# Mutating a minibinder against a Clostridioides difficile sensor histidine kinase

Target, a sensor histidine kinase from Clostridioides difficile (possibly a single domain): MSKLEYNMQTLNCDKIRVSAFLRELISEFINNNLDNDFYVELDILNEDIIIDADKKLLKRAISNLIQNSITHNQQGCNIRVTSKSDLDFCYIIVEDDGKGMSQERINSLLKSQNGLSEAYAKGQNHGLGILIVSGIINAHRGKLDITSIDSQGLKTILKLPLIK

Starting minibinder: MLTKEQRFERNTRRALRRARAEIEELGLPPTFVTLFRPNGSGASFLLNRDGSIQAEEFPPGQPPTLEELAALPPVPIDIDAPDN

Co-folded model of the target and the binder:
């Protein structure tokens, strides 16, 4: 995929109530992935969050994060999806209690946000799902961050502008 | 080794204890928490600032809205029960 294709992708944005969007997305995801040993928790700290986003792309981004947690923790895991906001931004946070990710790999993925083709050339693929998510979030003028604390799971934070 | 239902119940108590602590520490408004089983069924909870909880179990694909949950009377839930 070329950098131009990501940057020139037409967003089909609409107003999205994040709470309803996440509830629907998680229900659909689980229904399409039955008989897995994972448990999902959805925590809505602010019911009134509304963002301007392409619903289809945002669904793809968040589904990729959930799938990534399952793929890396095939023995089963607990996944928590949280939505909250401050004055300017919505935060959608996907975290698992699985094996986590080394700081070296996190740093490599975060560095690759600035050079997608570089990560692709090295990768034979670990982290490609995260780079797709990063592209979607960047197209929405947001930011992606990843942390892993004490090898006790992975936390991915999507920061998106609120409608103002 | 916990059964699947025991894991769901433990996860529920942990989620509700976390939400209660955050409401108390940060003064948050009521928190809406939904727990899904692997089969897509689950339970939704509205944790109020006074510690009362409205709750509803749902079949796969049918989690309640906040409005629907807020209309229910509070229910007793022992969120301090041991995790076993």
């Amino acid at each position: 995929m070329s950098k131009l294709e990501y940057n020139m992708q037409t967003l089909n944005c609409d107003k999205i109530r994040v709470s309803a969007f996440l509830r629907e997305l998680i229900s659909e995801f689980i229904n399409n992935n039955l008989d897995n040993d994972f448990y999902v928790e959805l925590d809505i700290l602010n019911e009134d969050i509304i963002i301007d986003a392409d619903k289809k792309l945002l669904k793809r981004a968040i589904s990729n994060l959930i799938q990534n947690s399952i793929t890396h923790n095939q023995q089963g895991c607990n996944i928590r999806v949280t939505s909250k906001s401050d004055l300017d931004f919505c935060y959608i946070i996907v975290e698992d209690d699985g094996k986590g990710m080394s700081q070296e790999r996190i740093n490599s993925l975060l560095k690759s946000q600035n050079g997608l083709s570089e990560a692709y050339a090295k990768g034979q693929n670990h982290g490609l799902g995260i780079l797709i998510v990063s592209g979607i979030i960047n197209a929405h003028r947001g930011k992606l961050d990843i942390t892993s604390i004490d090898s006790q799971g992975l936390k991915t934070i999507l920061k998106l502008p609120l409608i103002k | 080794m916990l059964t699947k239902e025991q894991r769901f119940e433990r996860n529920t108590r942990r989620a509700l204890r976390r939400a209660r602590a955050e409401i108390e520490e940060l003064g948050l408004p009521p928190t809406f928490v939904t727990l899904f089983r692997p089969n897509g069924s689950g339970a939704s909870f509205l944790l109020n600032r006074d510690g009362s909880i409205q709750a509803e179990e749902f079949p796969p694909g049918q989690p309640p809205t906040l409005e629907e949950l807020a209309a229910l009377p509070p229910v007793p839930i022992d969120i301090d029960a041991p995790d076993n």

All structures and binding outcomes here are predictions from evaluating modelled interfaces, not measurements.

## Step 1: T31I, F32L and E67A

In the binder's first strand, T31 grazed target I44 and L45, while F32 packed against I44 and hydrogen-bonded to it backbone to backbone. E67, in the second helix, had no lasting target contact.

The variant ranked higher and became the incumbent. Binder I31 now packed against target L45, L32 kept both interactions with I44, and A67 remained unengaged. Replacing a polar threonine with isoleucine beside a leucine plausibly improved hydrophobic contact, although no mutation was tested separately.

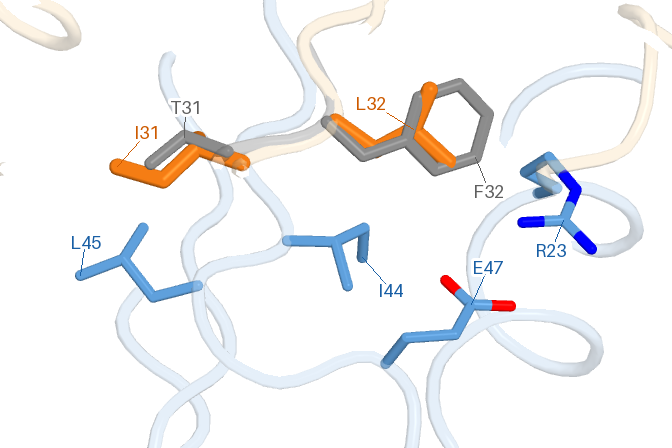
Binder mutations F32L and T31I near target R23, I44, L45 and E47, with old side chains gray, new ones orange and target residues blue. In every panel, a dashed line is a polar contact in that particular model; some don't hold up in repeat predictions, and the text doesn't count them.

## Step 2: F36W

Binder F36, also in the first strand, rested against target I26, I30 and V40 and shared a backbone hydrogen bond with V40.

Tryptophan ranked about level, leaving the incumbent in place. It retained those contacts, reached target S27 and L42, and hydrogen-bonded to S27. This hydrophobic patch apparently accommodated a larger aromatic ring without rewarding it.

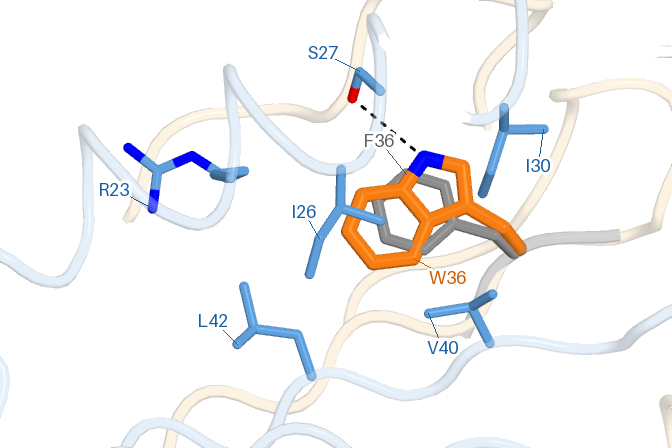
Binder F36W beside target R23, I26, S27, I30, V40 and L42.

## Step 3: P63Q

P63 lay in a binder loop and packed against R23 on a target helix.

The mutant ranked lower. Q63 hydrogen-bonded to the backbone of R23 instead, and binder F8 lost its packing against target Y39. The new bond may not have compensated for proline's snug contact and its restraint on the loop.

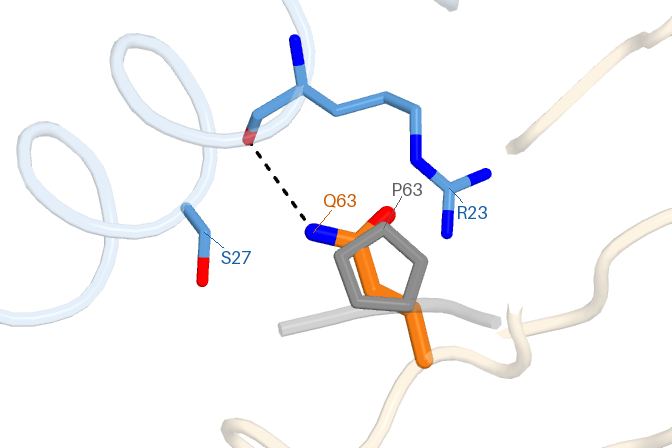
Binder P63Q with target R23 and S27.

## Step 4: L35N

In the binder's first strand, L35 leaned on target E41.

With asparagine there, the design ranked lower. N35 only brushed target V40 and E41, and binder F8 again left target Y39. Glutamate has a nonpolar stem below its charged tip, which leucine probably covered better than a small polar residue could.

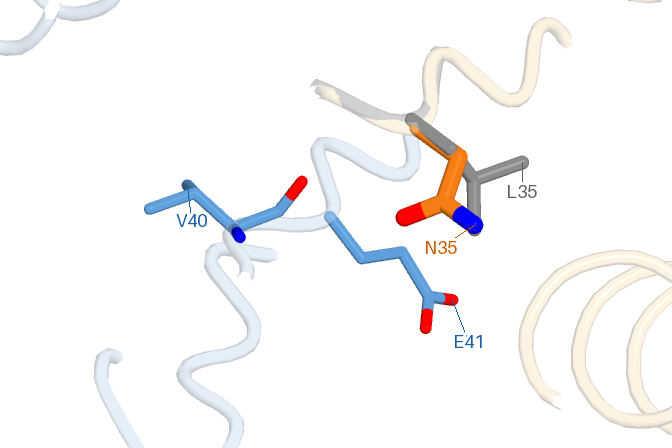
Binder L35N next to target V40 and E41.

## Step 5: I31Y, F36D and Q62R

Binder I31 packed against target L45, and F36 against I26, I30 and V40. The binder's loop residue Q62 lightly touched target E24 and S27.

This combination ranked far lower and gave no reliable binding pose. Placing aspartate's charge on a hydrophobic patch was a likely cause, though the other mutations may have contributed.

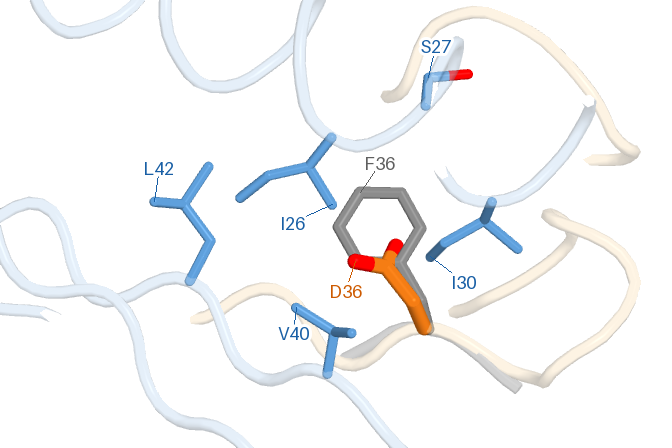
Binder F36D, overlaid on the earlier design's pose, with target I26, S27, I30, V40 and L42.

## Step 6: R7E, N11Q and F36V

In the binder's first helix, R7 lay against target Y39, and both R7 and N11 hydrogen-bonded to target N78. Binder F36 covered the hydrophobic patch.

The result ranked far below the incumbent, and its placement on the target was uncertain. Valine may have been too small for the patch, while the helix mutations could have disturbed the bonds to N78. These effects could not be separated.

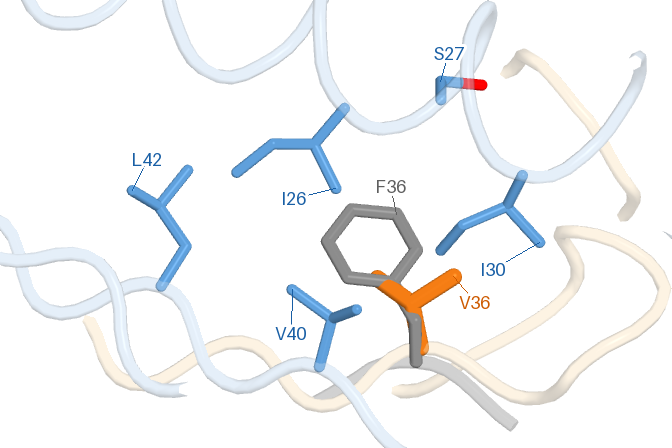
Binder F36V, superposed on the earlier pose, among target I26, S27, I30, V40 and L42.

## Step 7: A15K, G40M and L66D

Binder A15, in the first helix, packed against target E41. G40, in the binder's second strand, skimmed target I30, and L66, in its second helix, rested on target E47.

Together the mutations ranked far lower, with no dependable pose. Long side chains may have crowded the spaces that alanine and glycine occupied, and aspartate may have been repelled by E47.

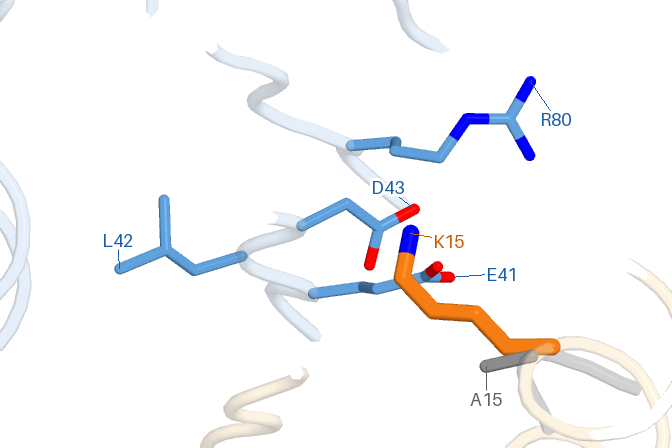
Binder A15K, placed on the earlier pose, near target E41, L42, D43 and R80.

## Step 8: R18Q, F36W and G61Y

R18, in the binder's first helix, formed salt bridges with target E41 and D43 and packed against target R80 despite their like charges. Binder F36 sat on the hydrophobic patch, and loop residue G61 made a backbone hydrogen bond to target S27.

The variant ranked far lower and could not be placed with confidence. Since F36W alone had been neutral, suspicion fell on the loss of arginine's charge or the replacement of a flexible glycine with bulky tyrosine.

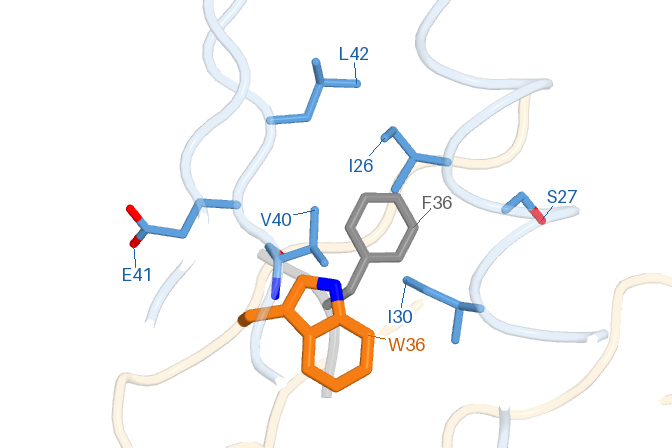
Binder F36W with target I26, S27, I30, V40, E41 and L42.

## Step 9: L35A, Q62D and D83E

Binder L35 packed against target E41, and Q62 grazed target E24 and S27. D83, near the binder's C terminus, made no consistent contact.

This design ranked far lower. A35 scarcely reached target V40 and E41, D62 only brushed S27, and E83 stayed unengaged. Binder R18 also lost its salt bridge to target D43. As in step 4, shortening residue 35 removed packing, which probably explained part of the drop.

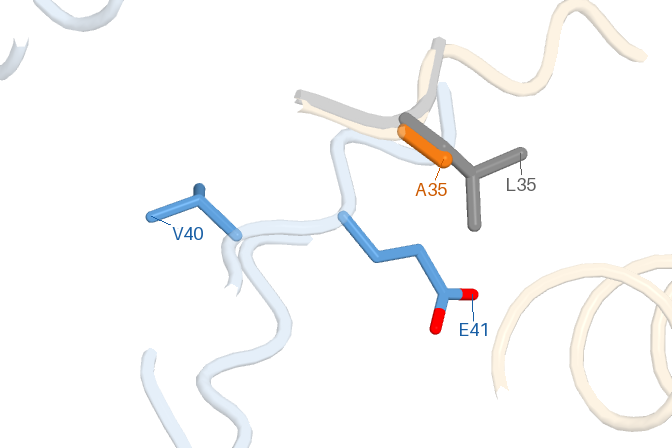
Binder L35A beside target V40 and E41.

## Step 10: L28I

L28, in the loop before the binder's first strand, packed against target L45.

The ranking was essentially unchanged, so the incumbent stayed. I28 made the same contact, suggesting that either branched hydrophobic side chain suited this spot.

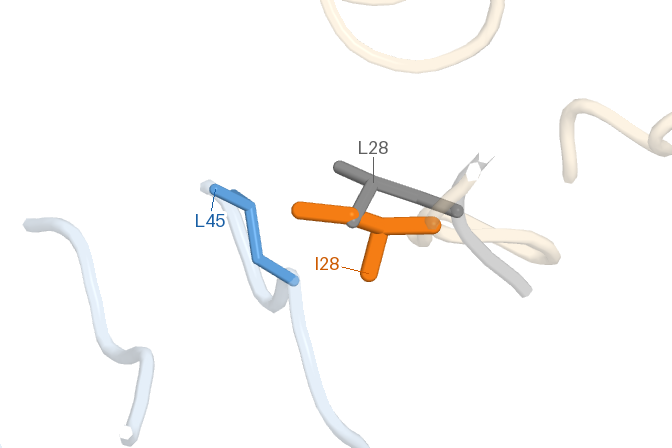
Binder L28I next to target L45.

## Step 11: L66E

Binder L66 rested against E47 in a target loop.

Glutamate ranked about the same and was not kept. E66 still packed against E47, although this brought like charges close. Its long side chain may have preserved the contact while leaving the charge in water. A negative charge here thus seemed an insufficient explanation for step 7.

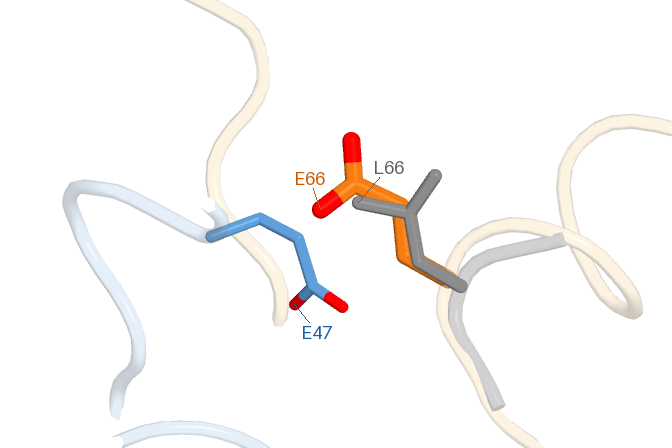
Binder L66E alongside target E47.

## Step 12: E22I, P30L and T34N

Binder E22, in the first helix, grazed target L45, and P30, in the first strand, grazed target I44. Binder T34 paired with target L42 through a backbone hydrogen bond.

The variant ranked far lower, and no trustworthy pose emerged. Asparagine favors strands less than threonine does, so T34N may have loosened the pairing, but its effect was not isolated.

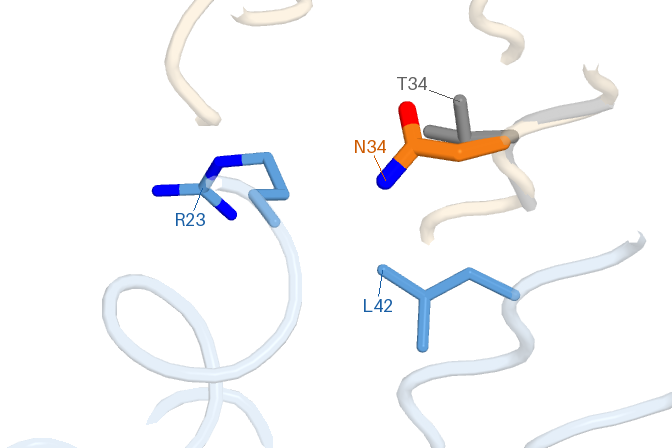
Binder T34N, laid over the earlier pose, with target R23 and L42.

## Step 13: P30N

Binder P30 made only glancing contact with target I44.

Asparagine ranked higher, and this design became the incumbent, carrying the step 1 mutations with it. N30 barely reached target L45. Elsewhere, binder E22 came near the like-charged target D43, and binder F8 lost its packing on target Y39. These contacts did not explain the gain, but they suggested that losing the F8 contact had not by itself decided steps 3 and 4.

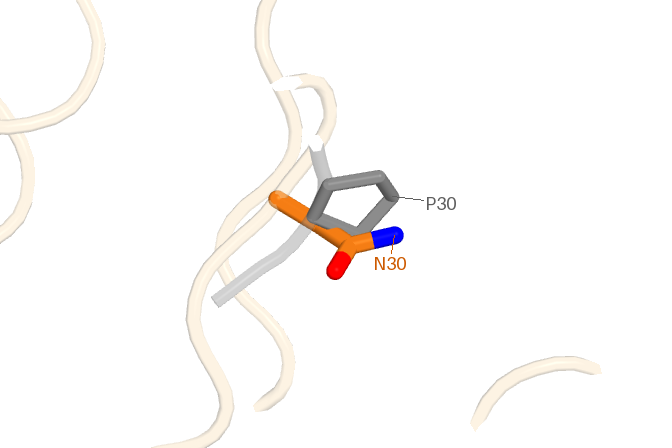
Binder P30N, with no target residue near enough to be drawn.

## Step 14: R18E

Binder R18 bridged the acidic target residues E41 and D43 while lying against target R80.

The charge reversal ranked far lower and left no credible pose. Glutamate presumably turned attraction to E41 and D43 into repulsion, which the nearby R80 could not offset. This single mutation also made R18Q a plausible contributor in step 8.

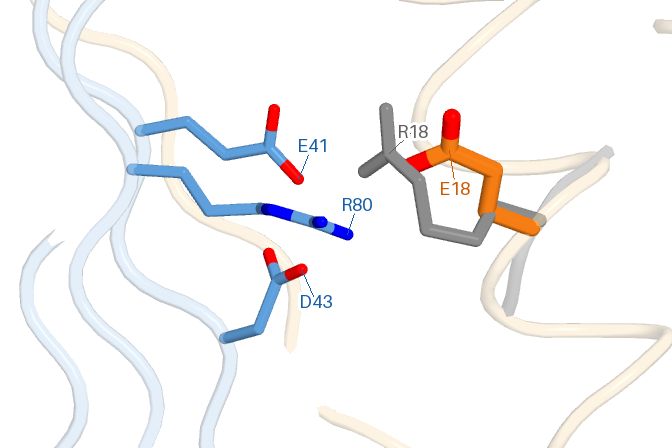
Binder R18E, overlaid on the earlier pose, with target E41, D43 and R80.

## Step 15: F36W

In the new incumbent, binder F36 still packed against target I26, I30 and V40 and made its backbone bond to V40.

Once more, tryptophan ranked on a par with phenylalanine and was not adopted. It kept these contacts and added target L42, this time without bonding to S27. Binder F8 regained target Y39, while binder P38 lost target N36. Either aromatic ring seemed to cover the patch adequately.

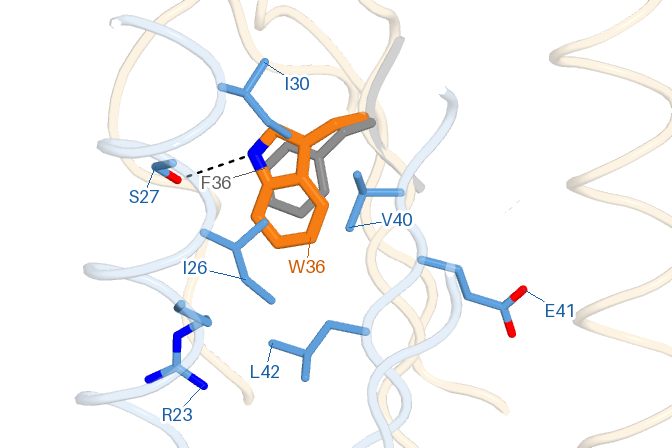
Binder F36W amid target R23, I26, S27, I30, V40, E41 and L42.

## Step 16: E22T

Binder E22 sat close to target D43, pairing like charges.

The mutant ranked neither clearly higher nor lower, and the incumbent stood. T22 removed that pairing and only skimmed target L45, but binder R18 lost its salt bridge to D43. The changes may have cancelled out, or both may have mattered little.

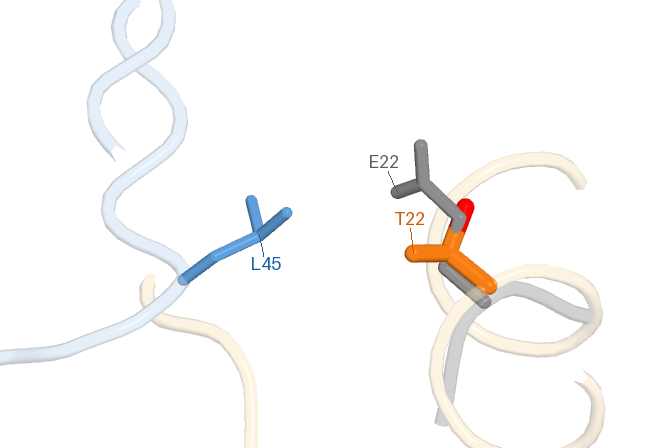
Binder E22T near target L45.

## Step 17: A15R, I31E and L32D

Binder A15 now only grazed target E41. Binder I31 packed against target L45, and L32 both packed against and backbone-bonded to target I44.

These mutations ranked far lower, without a convincing pose. Acidic side chains were probably a poor match for hydrophobic I44 and L45, especially with target D43 and E47 nearby. Arginine at binder position 15 may also have caused crowding.

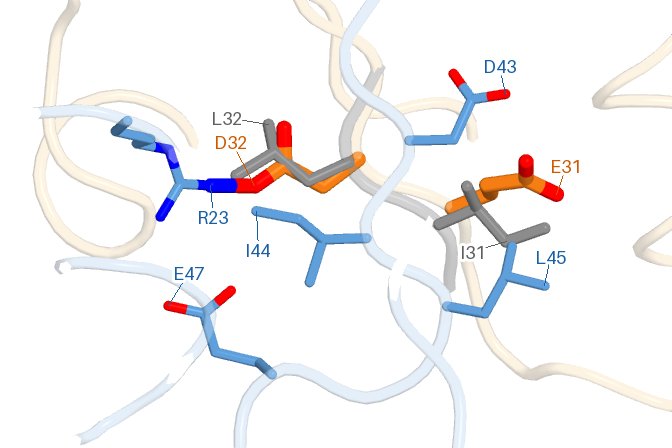
Binder L32D and I31E with target R23, D43, I44, L45 and E47.

## Step 18: F8M, N11A and R18A

Along the binder's first helix, F8 lightly touched target Y39, N11 hydrogen-bonded to target N78, and R18 formed salt bridges with target E41 and D43.

The variant ranked far lower, and its binding pose was unresolved. Alanine could supply neither the side-chain hydrogen bond nor the salt bridges. Losing R18 was a likely factor, though the mutations were not separated.

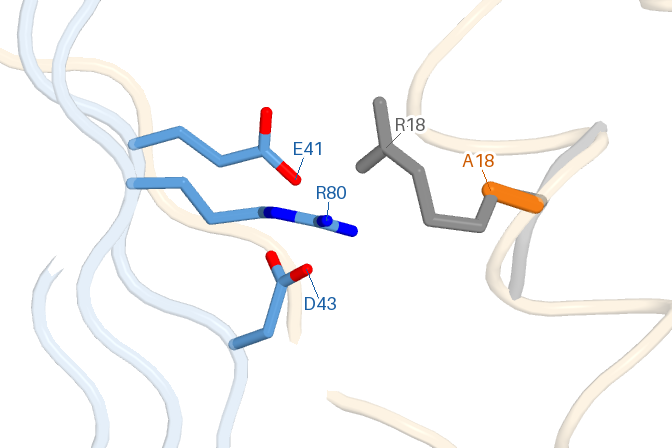
Binder R18A, superposed on the earlier pose, near target E41, D43 and R80.

## The final design and what the target favors

The overall best design came from step 13 and carried P30N, T31I, F32L and E67A. It ranked far higher than the start, with a confidently predicted interface.

Final sequence: MLTKEQRFERNTRRALRRARAEIEELGLPNILVTLFRPNGSGASFLLNRDGSIQAEEFPPGQPPTLAELAALPPVPIDIDAPDN

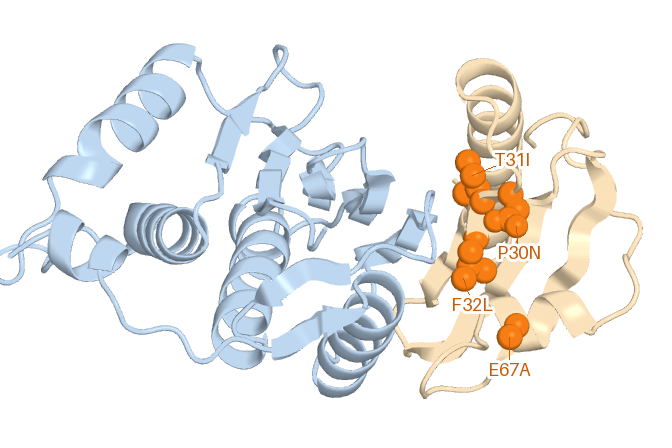
The whole final complex, with the target pale blue, the binder pale orange and side chains that differ from the start as orange spheres.

The predictions favored a binder strand paired with the target's strand, with binder residues 32, 34 and 36 backbone-bonded to target I44, L42 and V40. Its side chains were best kept largely hydrophobic: phenylalanine or tryptophan at 36 for target I26, I30 and V40, leucine at 35 over E41, and isoleucine and leucine at 31 and 32 against L45 and I44. Binder position 28 accepted leucine or isoleucine, and asparagine outranked proline at 30 for unclear reasons.

Beyond the strand, the predictions favored arginine at binder position 18, facing target E41 and D43, and proline at 63 against target R23. The hydrogen bonds from binder R7 and N11 to target N78 persisted, but were never tested alone. Binder positions 22 and 66 tolerated threonine and glutamate, respectively.

The clearest things to avoid for predicted binding were a negative charge at binder position 18, a small or polar residue at 35 and glutamine at 63. Acidic residues at 31, 32 or 36, valine at 36, and long side chains replacing binder A15, G40 or G61 also looked unfavorable, although that evidence came only from combined mutations.